# Mutating a minibinder against adenosylcobinamide kinase

The target is bacterial adenosylcobinamide kinase, or possibly one domain of it: MIFIIGGENQGKLEYLFNISRFKKEDVVDCLNVDGLKAEEILMSNKPVIYNFNNLIKELLVVYDDEEKVKENIKKMIKENRKAVIISNEIGYGIVPIDKFERRYRELTGRICCEIAKESKEVHRVICGIGTIIKGEEND

The starting design is a 78-residue minibinder: SNFKSPRTKELYERIMKKAEDPSEDLQEALRLVAEGKSEEAVKLLKKVQKNPKYQRGRIEGLIRYLIKVLELEIAESQ

Here is the predicted structure of the unmutated complex.
């Protein structure tokens, strides 16, 4: 599993295309999904999952239970071990006033830590430039 | 009440619980859902989505999901 993180609009998907053979048709984009679509994505075996943080948000809408969201994501990841996960970094800037948005922010951080732990490589992309922060054989 | 499915009833109940002071349009839309008037409910729920009160948080997501489920029910009744 490869995990690619960075701020919004940092060129994470283009970075992946430049370092791999993946093409646009290999990508499921989680942006603008709803609860029904989010559940369908859990069943998907697409090799590249883009805007993964939005999948977490929509699953939290559906389940209203952080543990159930974590459980289902762990299952999907184990069934799709060769996946590339691309997520925005969440948690910079002002803490949201809305309680649900705070729960989403915290849950995303916790899930991303678990994905990074399970990933052989972690790349951080800043302004289109990727840095490997965890290697396949380097802890 | 005359809900078309258990899922519609569940979403109705979640929205009722979450919307602590619902707008008049949301109250009417939920009444239409409970009466099984899915087409009228969807039309009004889409108007509700334009209210800034319902454009953030879990309530925004629940309303979107209810619309989707109702649209599936309309399609299945064709």

The site on the target is mostly helical. It offers hydrophobic surface at Leu36, Val61, Val62 and Phe100, among the acidic residues Asp34, Glu39, Glu58, Asp64, Asp98 and Glu101. The binder meets it with its first and fourth helices.

Every structure and outcome here is a computed prediction, and none comes from the bench. Each trial mutates the best design so far, the incumbent, and is compared with it.

Trial 1. Arg64Tyr replaces a residue on the binder's fourth helix that forms a salt bridge with target Glu58. The variant ranks worse, and its placement is uncertain. Losing the charge pair is a plausible cause.

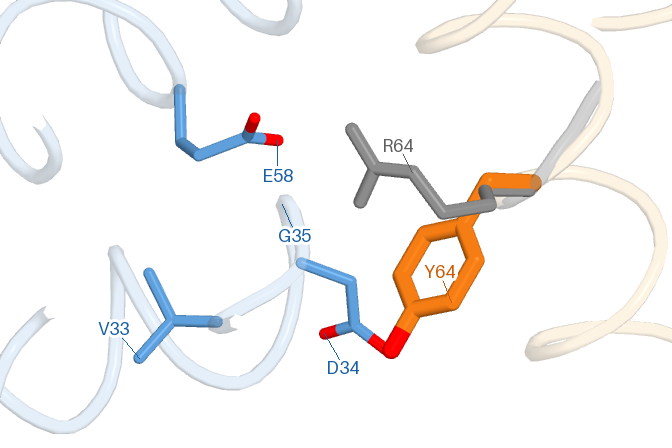
Arg64Tyr is laid onto the earlier pose near target Asp34 and Glu58, with the old side chain gray, the new one orange and target residues blue. These views use one predicted model apiece and draw its polar contacts as dashes; the text counts only contacts that most of the models share.

Trial 2. In Tyr65Trp + Lys68Phe, the original tyrosine rests on target Gly35, while the lysine grazes Asp34. Together, the mutations are expected to hurt. No reliable binding arrangement emerges; the added bulk may fit poorly, but we cannot single out either change.

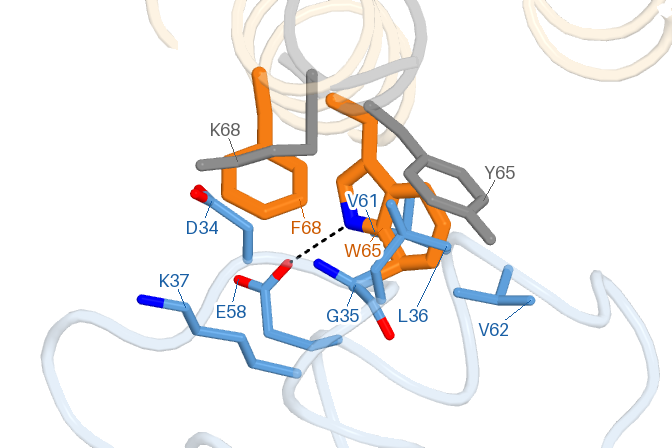
Tyr65Trp + Lys68Phe is shown with target Asp34, Gly35, Leu36 and Val62.

Trial 3. Arg14Trp + Arg58Tyr exchanges two arginines for aromatics. Binder Arg14 hydrogen-bonds to the backbone of target Val62. Binder Arg58 bonds to the backbone of target Val61, lies against Val61, Asp64 and Phe100, and pairs its charge with Asp64. This design ranks lower. Its position is unresolved, so lost polar contacts are only a possible explanation.

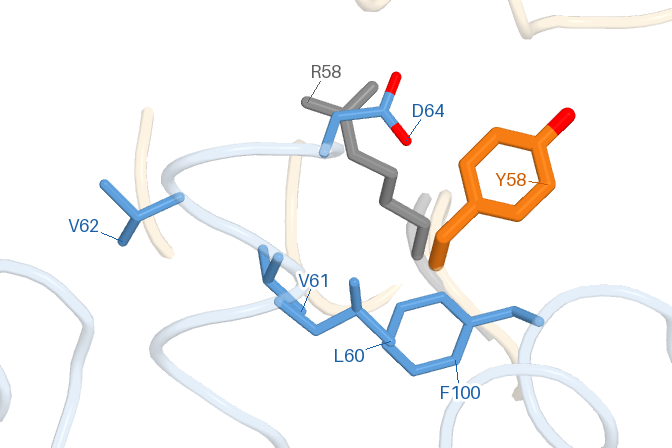
Arg58Tyr appears beside target Val61, Asp64 and Phe100.

Trial 4. Gly57Met adds a side chain to a binder loop that skims target Asp98, Phe100 and Glu101. The variant is predicted to bind more weakly. It has no dependable pose, and I suspect the loop needs glycine's small size or flexibility.

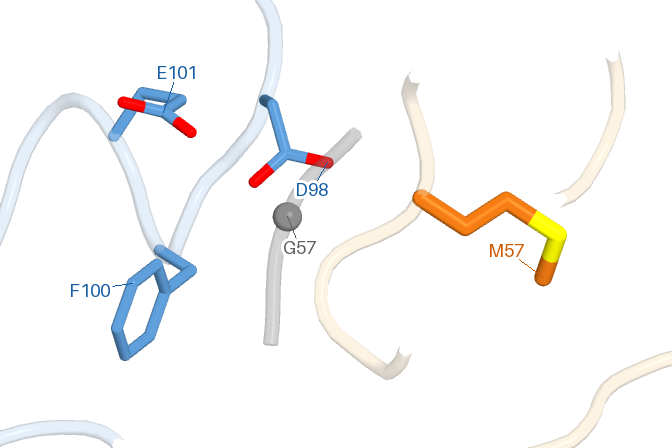
Gly57Met is laid onto the earlier pose beside target Asp98, Phe100 and Glu101.

Trial 5. Arg7Lys + Arg64Glu alters a first-helix residue that brushes target Leu36, along with the salt-bridge partner of target Glu58. The pair is expected to reduce affinity, leaving the starting design as incumbent. The geometry is uncertain, though a glutamate could well repel Glu58.

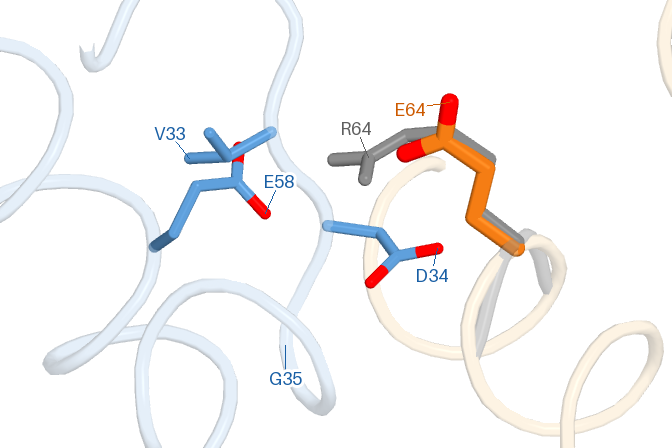
Arg64Glu is overlaid on the earlier pose near target Asp34 and Glu58.

Trial 6. Arg58Met replaces the arginine that spans target Val61, Asp64 and Phe100. The design ranks far better and becomes the incumbent. Methionine keeps that packing while giving up the hydrogen bond and salt bridge. Elsewhere, binder Arg7 gains a salt bridge to target Glu39, binder Arg14 a hydrogen bond to the Val61 backbone, and binder Lys68 closer contact with Asp34. A flexible, uncharged chain probably suits the hydrophobic patch better, since burying a charge can cost more than a salt bridge repays.

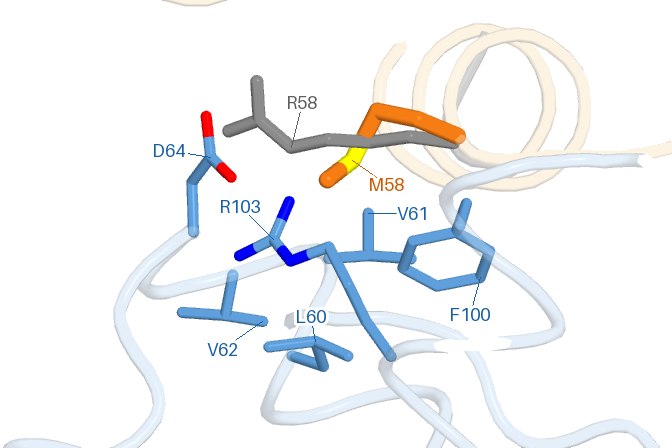
Arg58Met is shown among target Val61, Asp64, Phe100 and Arg103.

Trial 7. Arg64Val changes an arginine that now bonds to the backbone of target Val33 as well as pairing with Glu58. The mutation is expected to hurt. Valine makes only glancing contact with target Asp34, apparently lacking the reach and charge this position needs.

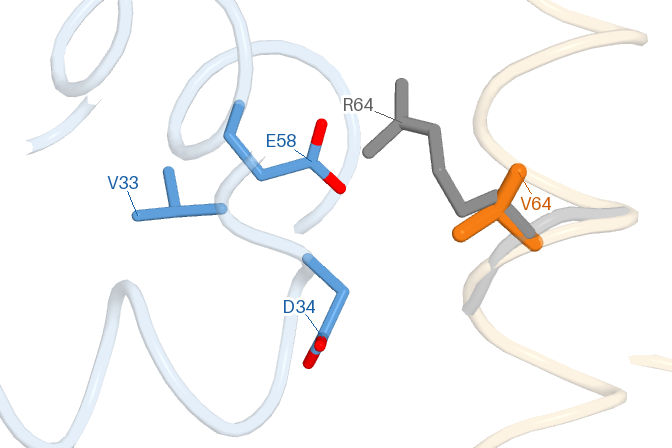
Arg64Val appears with target Val33, Asp34 and Glu58.

Trial 8. Met58Val + Lys68Trp swaps out the methionine on target Val61, Asp64 and Phe100, and the lysine on Asp34 and Leu36. Predicted binding is far weaker. No clear placement survives; valine may be too short, tryptophan too large, or both.

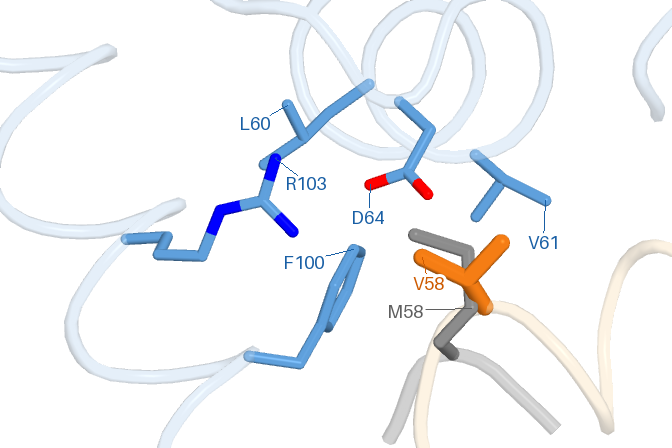
Met58Val is drawn beside target Val61, Asp64 and Phe100.

Trial 9. Leu72Pro changes a fourth-helix residue that just reaches target Leu36. The result ranks lower. Proline holds no lasting contact with the target. Binder Tyr65 gains contacts with target Gly35, Glu58 and Val61, but binder Arg7, Leu62 and Arg64 lose theirs with Glu39, Val61 and Val33, respectively. Proline may distort the helix and shift the interface.

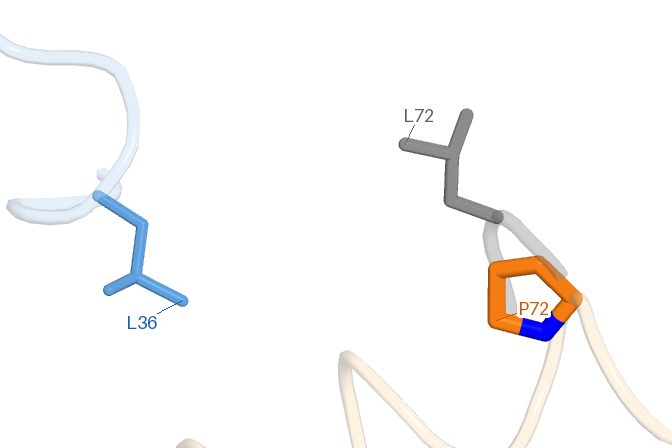
Leu72Pro is shown with target Leu36.

Trial 10. Arg14Lys + Met58Arg changes the arginine bonded to the backbones of target Val61 and Val62, and the methionine against Val61, Asp64 and Phe100. Affinity is expected to fall. Arg58 recovers its original contacts, while Lys14 keeps only the Val62 bond. Binder Arg64 and Tyr65 also lose hydrogen bonds to target Val33 and Glu39. This fits a preference for methionine at 58, though Lys14 may contribute.

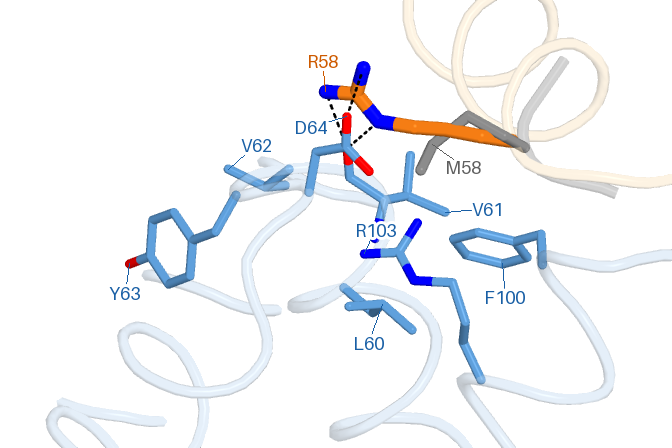
Met58Arg appears among target Val61, Asp64, Phe100 and Arg103.

Trial 11. Leu62His + Lys68Ile replaces the leucine resting on target Val61 and the lysine lying along Asp34 and Leu36. The combination ranks far worse. With no trustworthy pose, we can only suspect a polar ring against valine, a branched chain at 68, or both.

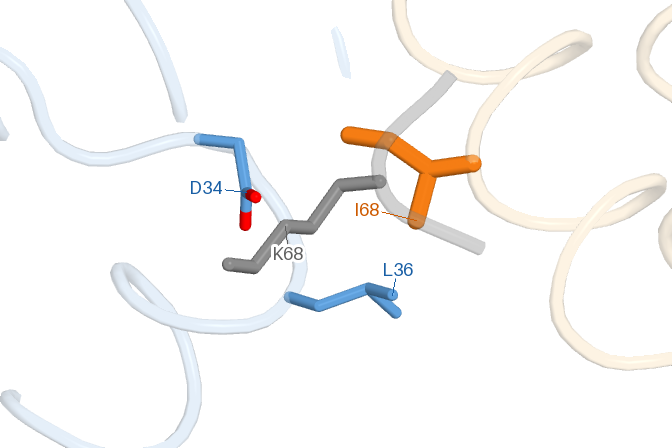
Lys68Ile is drawn with target Asp34 and Leu36.

Trial 12. Gly57Met returns, now alongside Met58, at the glycine that lightly touches target Asp98, Phe100 and Glu101. It is expected to reduce affinity sharply. Again the binder cannot be placed reliably, which strengthens the suspicion that this loop has little room.

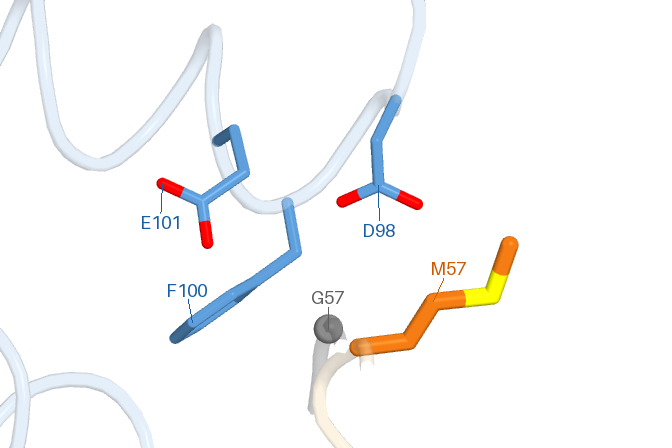
Gly57Met is shown near target Asp98, Phe100 and Glu101.

Trial 13. Glu10Asp + Leu72Lys changes a first-helix glutamate with no consistent target contact and the leucine grazing target Leu36. This variant is predicted to bind more tightly, and both mutations carry forward. Asp10 still has no stable partner, whereas Lys72 settles against Leu36. Lysine's long chain and positive charge may suit this leucine in acidic surroundings, but the trial does not separate the two mutations.

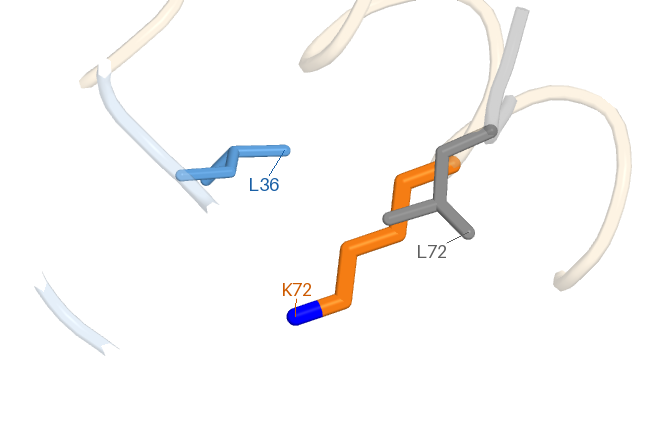
Leu72Lys appears beside target Leu36.

Trial 14. Lys68Phe, on its own, replaces the lysine against target Asp34 and Leu36. It ranks far lower. The ring contacts target Asp34 and Lys37, and the binder's Gly57 backbone gains a hydrogen bond to Glu101. However, binder Arg7, Arg64 and Tyr65 lose contacts with target Glu39, Val33 and Leu36, respectively. Rigid bulk here seems to displace other parts of the interface.

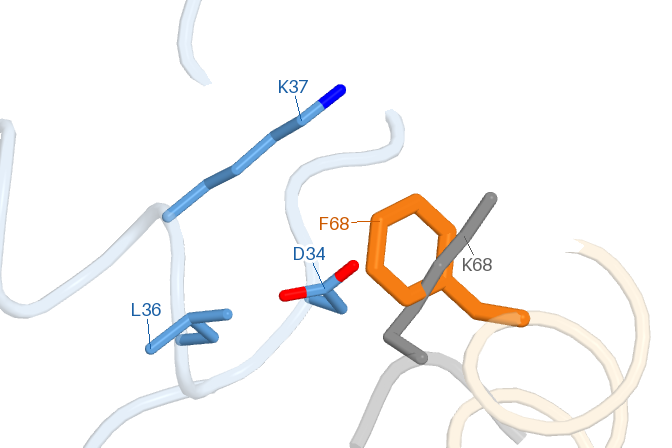
Lys68Phe is drawn with target Asp34, Leu36 and Lys37.

Trial 15. Lys68Gly removes that same side chain from target Asp34 and Leu36 altogether. The mutation is expected to help, and it joins the incumbent. Glycine only skims those residues, and binder Val69 loses its contact with Leu36. In exchange, binder Arg64 nestles against target Asp34, and the Gly57 backbone bonds to target Glu101. That bond also appears with phenylalanine, so relief of crowding is the likelier explanation.

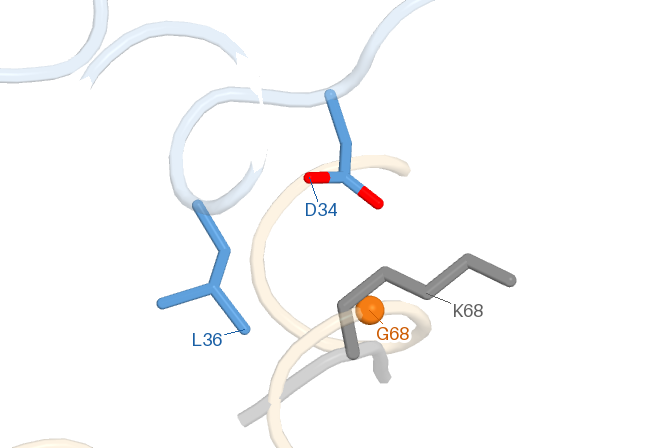
Lys68Gly is shown beside target Asp34 and Leu36.

Trial 16. Arg14Tyr + Arg64Lys replaces the arginine bonded to the target's Val61 and Val62 backbones, and the one engaging Asp34 and Glu58. The design ranks worse. Lys64 retains those contacts and adds a bond to the backbone of target Val33. Tyr14 instead touches and hydrogen-bonds to target Asp64, and binder Gly57 loses its bond to Glu101. The lost backbone bonds may be responsible, though neither mutation is tested alone.

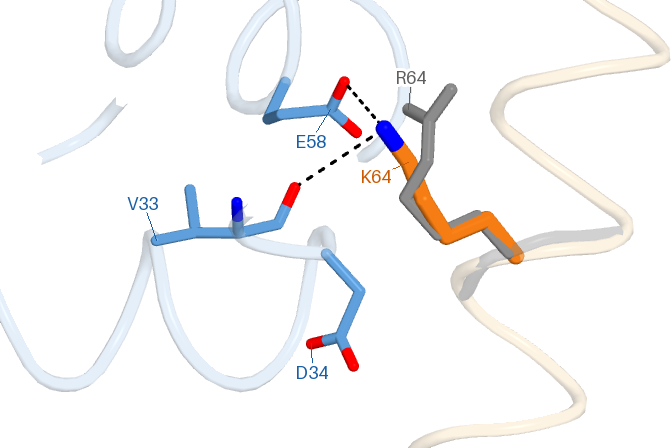
Arg64Lys appears with target Val33, Asp34 and Glu58.

The best design overall comes from trial 15 and carries Glu10Asp + Arg58Met + Lys68Gly + Leu72Lys. It ranks far better than the start, and its interface is predicted with confidence.

Its sequence is: SNFKSPRTKDLYERIMKKAEDPSEDLQEALRLVAEGKSEEAVKLLKKVQKNPKYQRGMIEGLIRYLIGVLEKEIAESQ

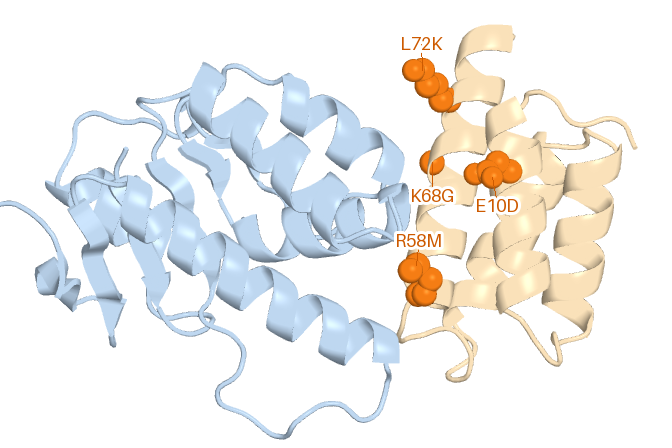
The final complex shows the target in pale blue and the binder in pale orange, with side chains that differ from the start as orange spheres.

So what does this target want from a binder? The predictions favor a flexible hydrophobic side chain at binder position 58, with methionine covering target Val61 and Phe100, and binder Leu62 alongside on Val61. They favor glycine at 57 and 68, where space seems limited. Lysine at 72, against target Leu36, is favored too, although only tested together with Asp10.

Around these, the preferred design keeps long, positive side chains: Arg7 for target Glu39, Arg64 for target Glu58, and Arg14 for the target backbone at Val61 and Val62. Binder Tyr65 supplies a ring against target Gly35, Leu36 and Val62, plus a hydrogen bond to Glu39. Binder Glu60 remains close to target Glu101, a possible repulsion that goes untested.

The predictions argue against bulky hydrophobic residues at 57 or 68, a return to arginine at 58, loss of the positive charge at 64, and proline in the helix at 72.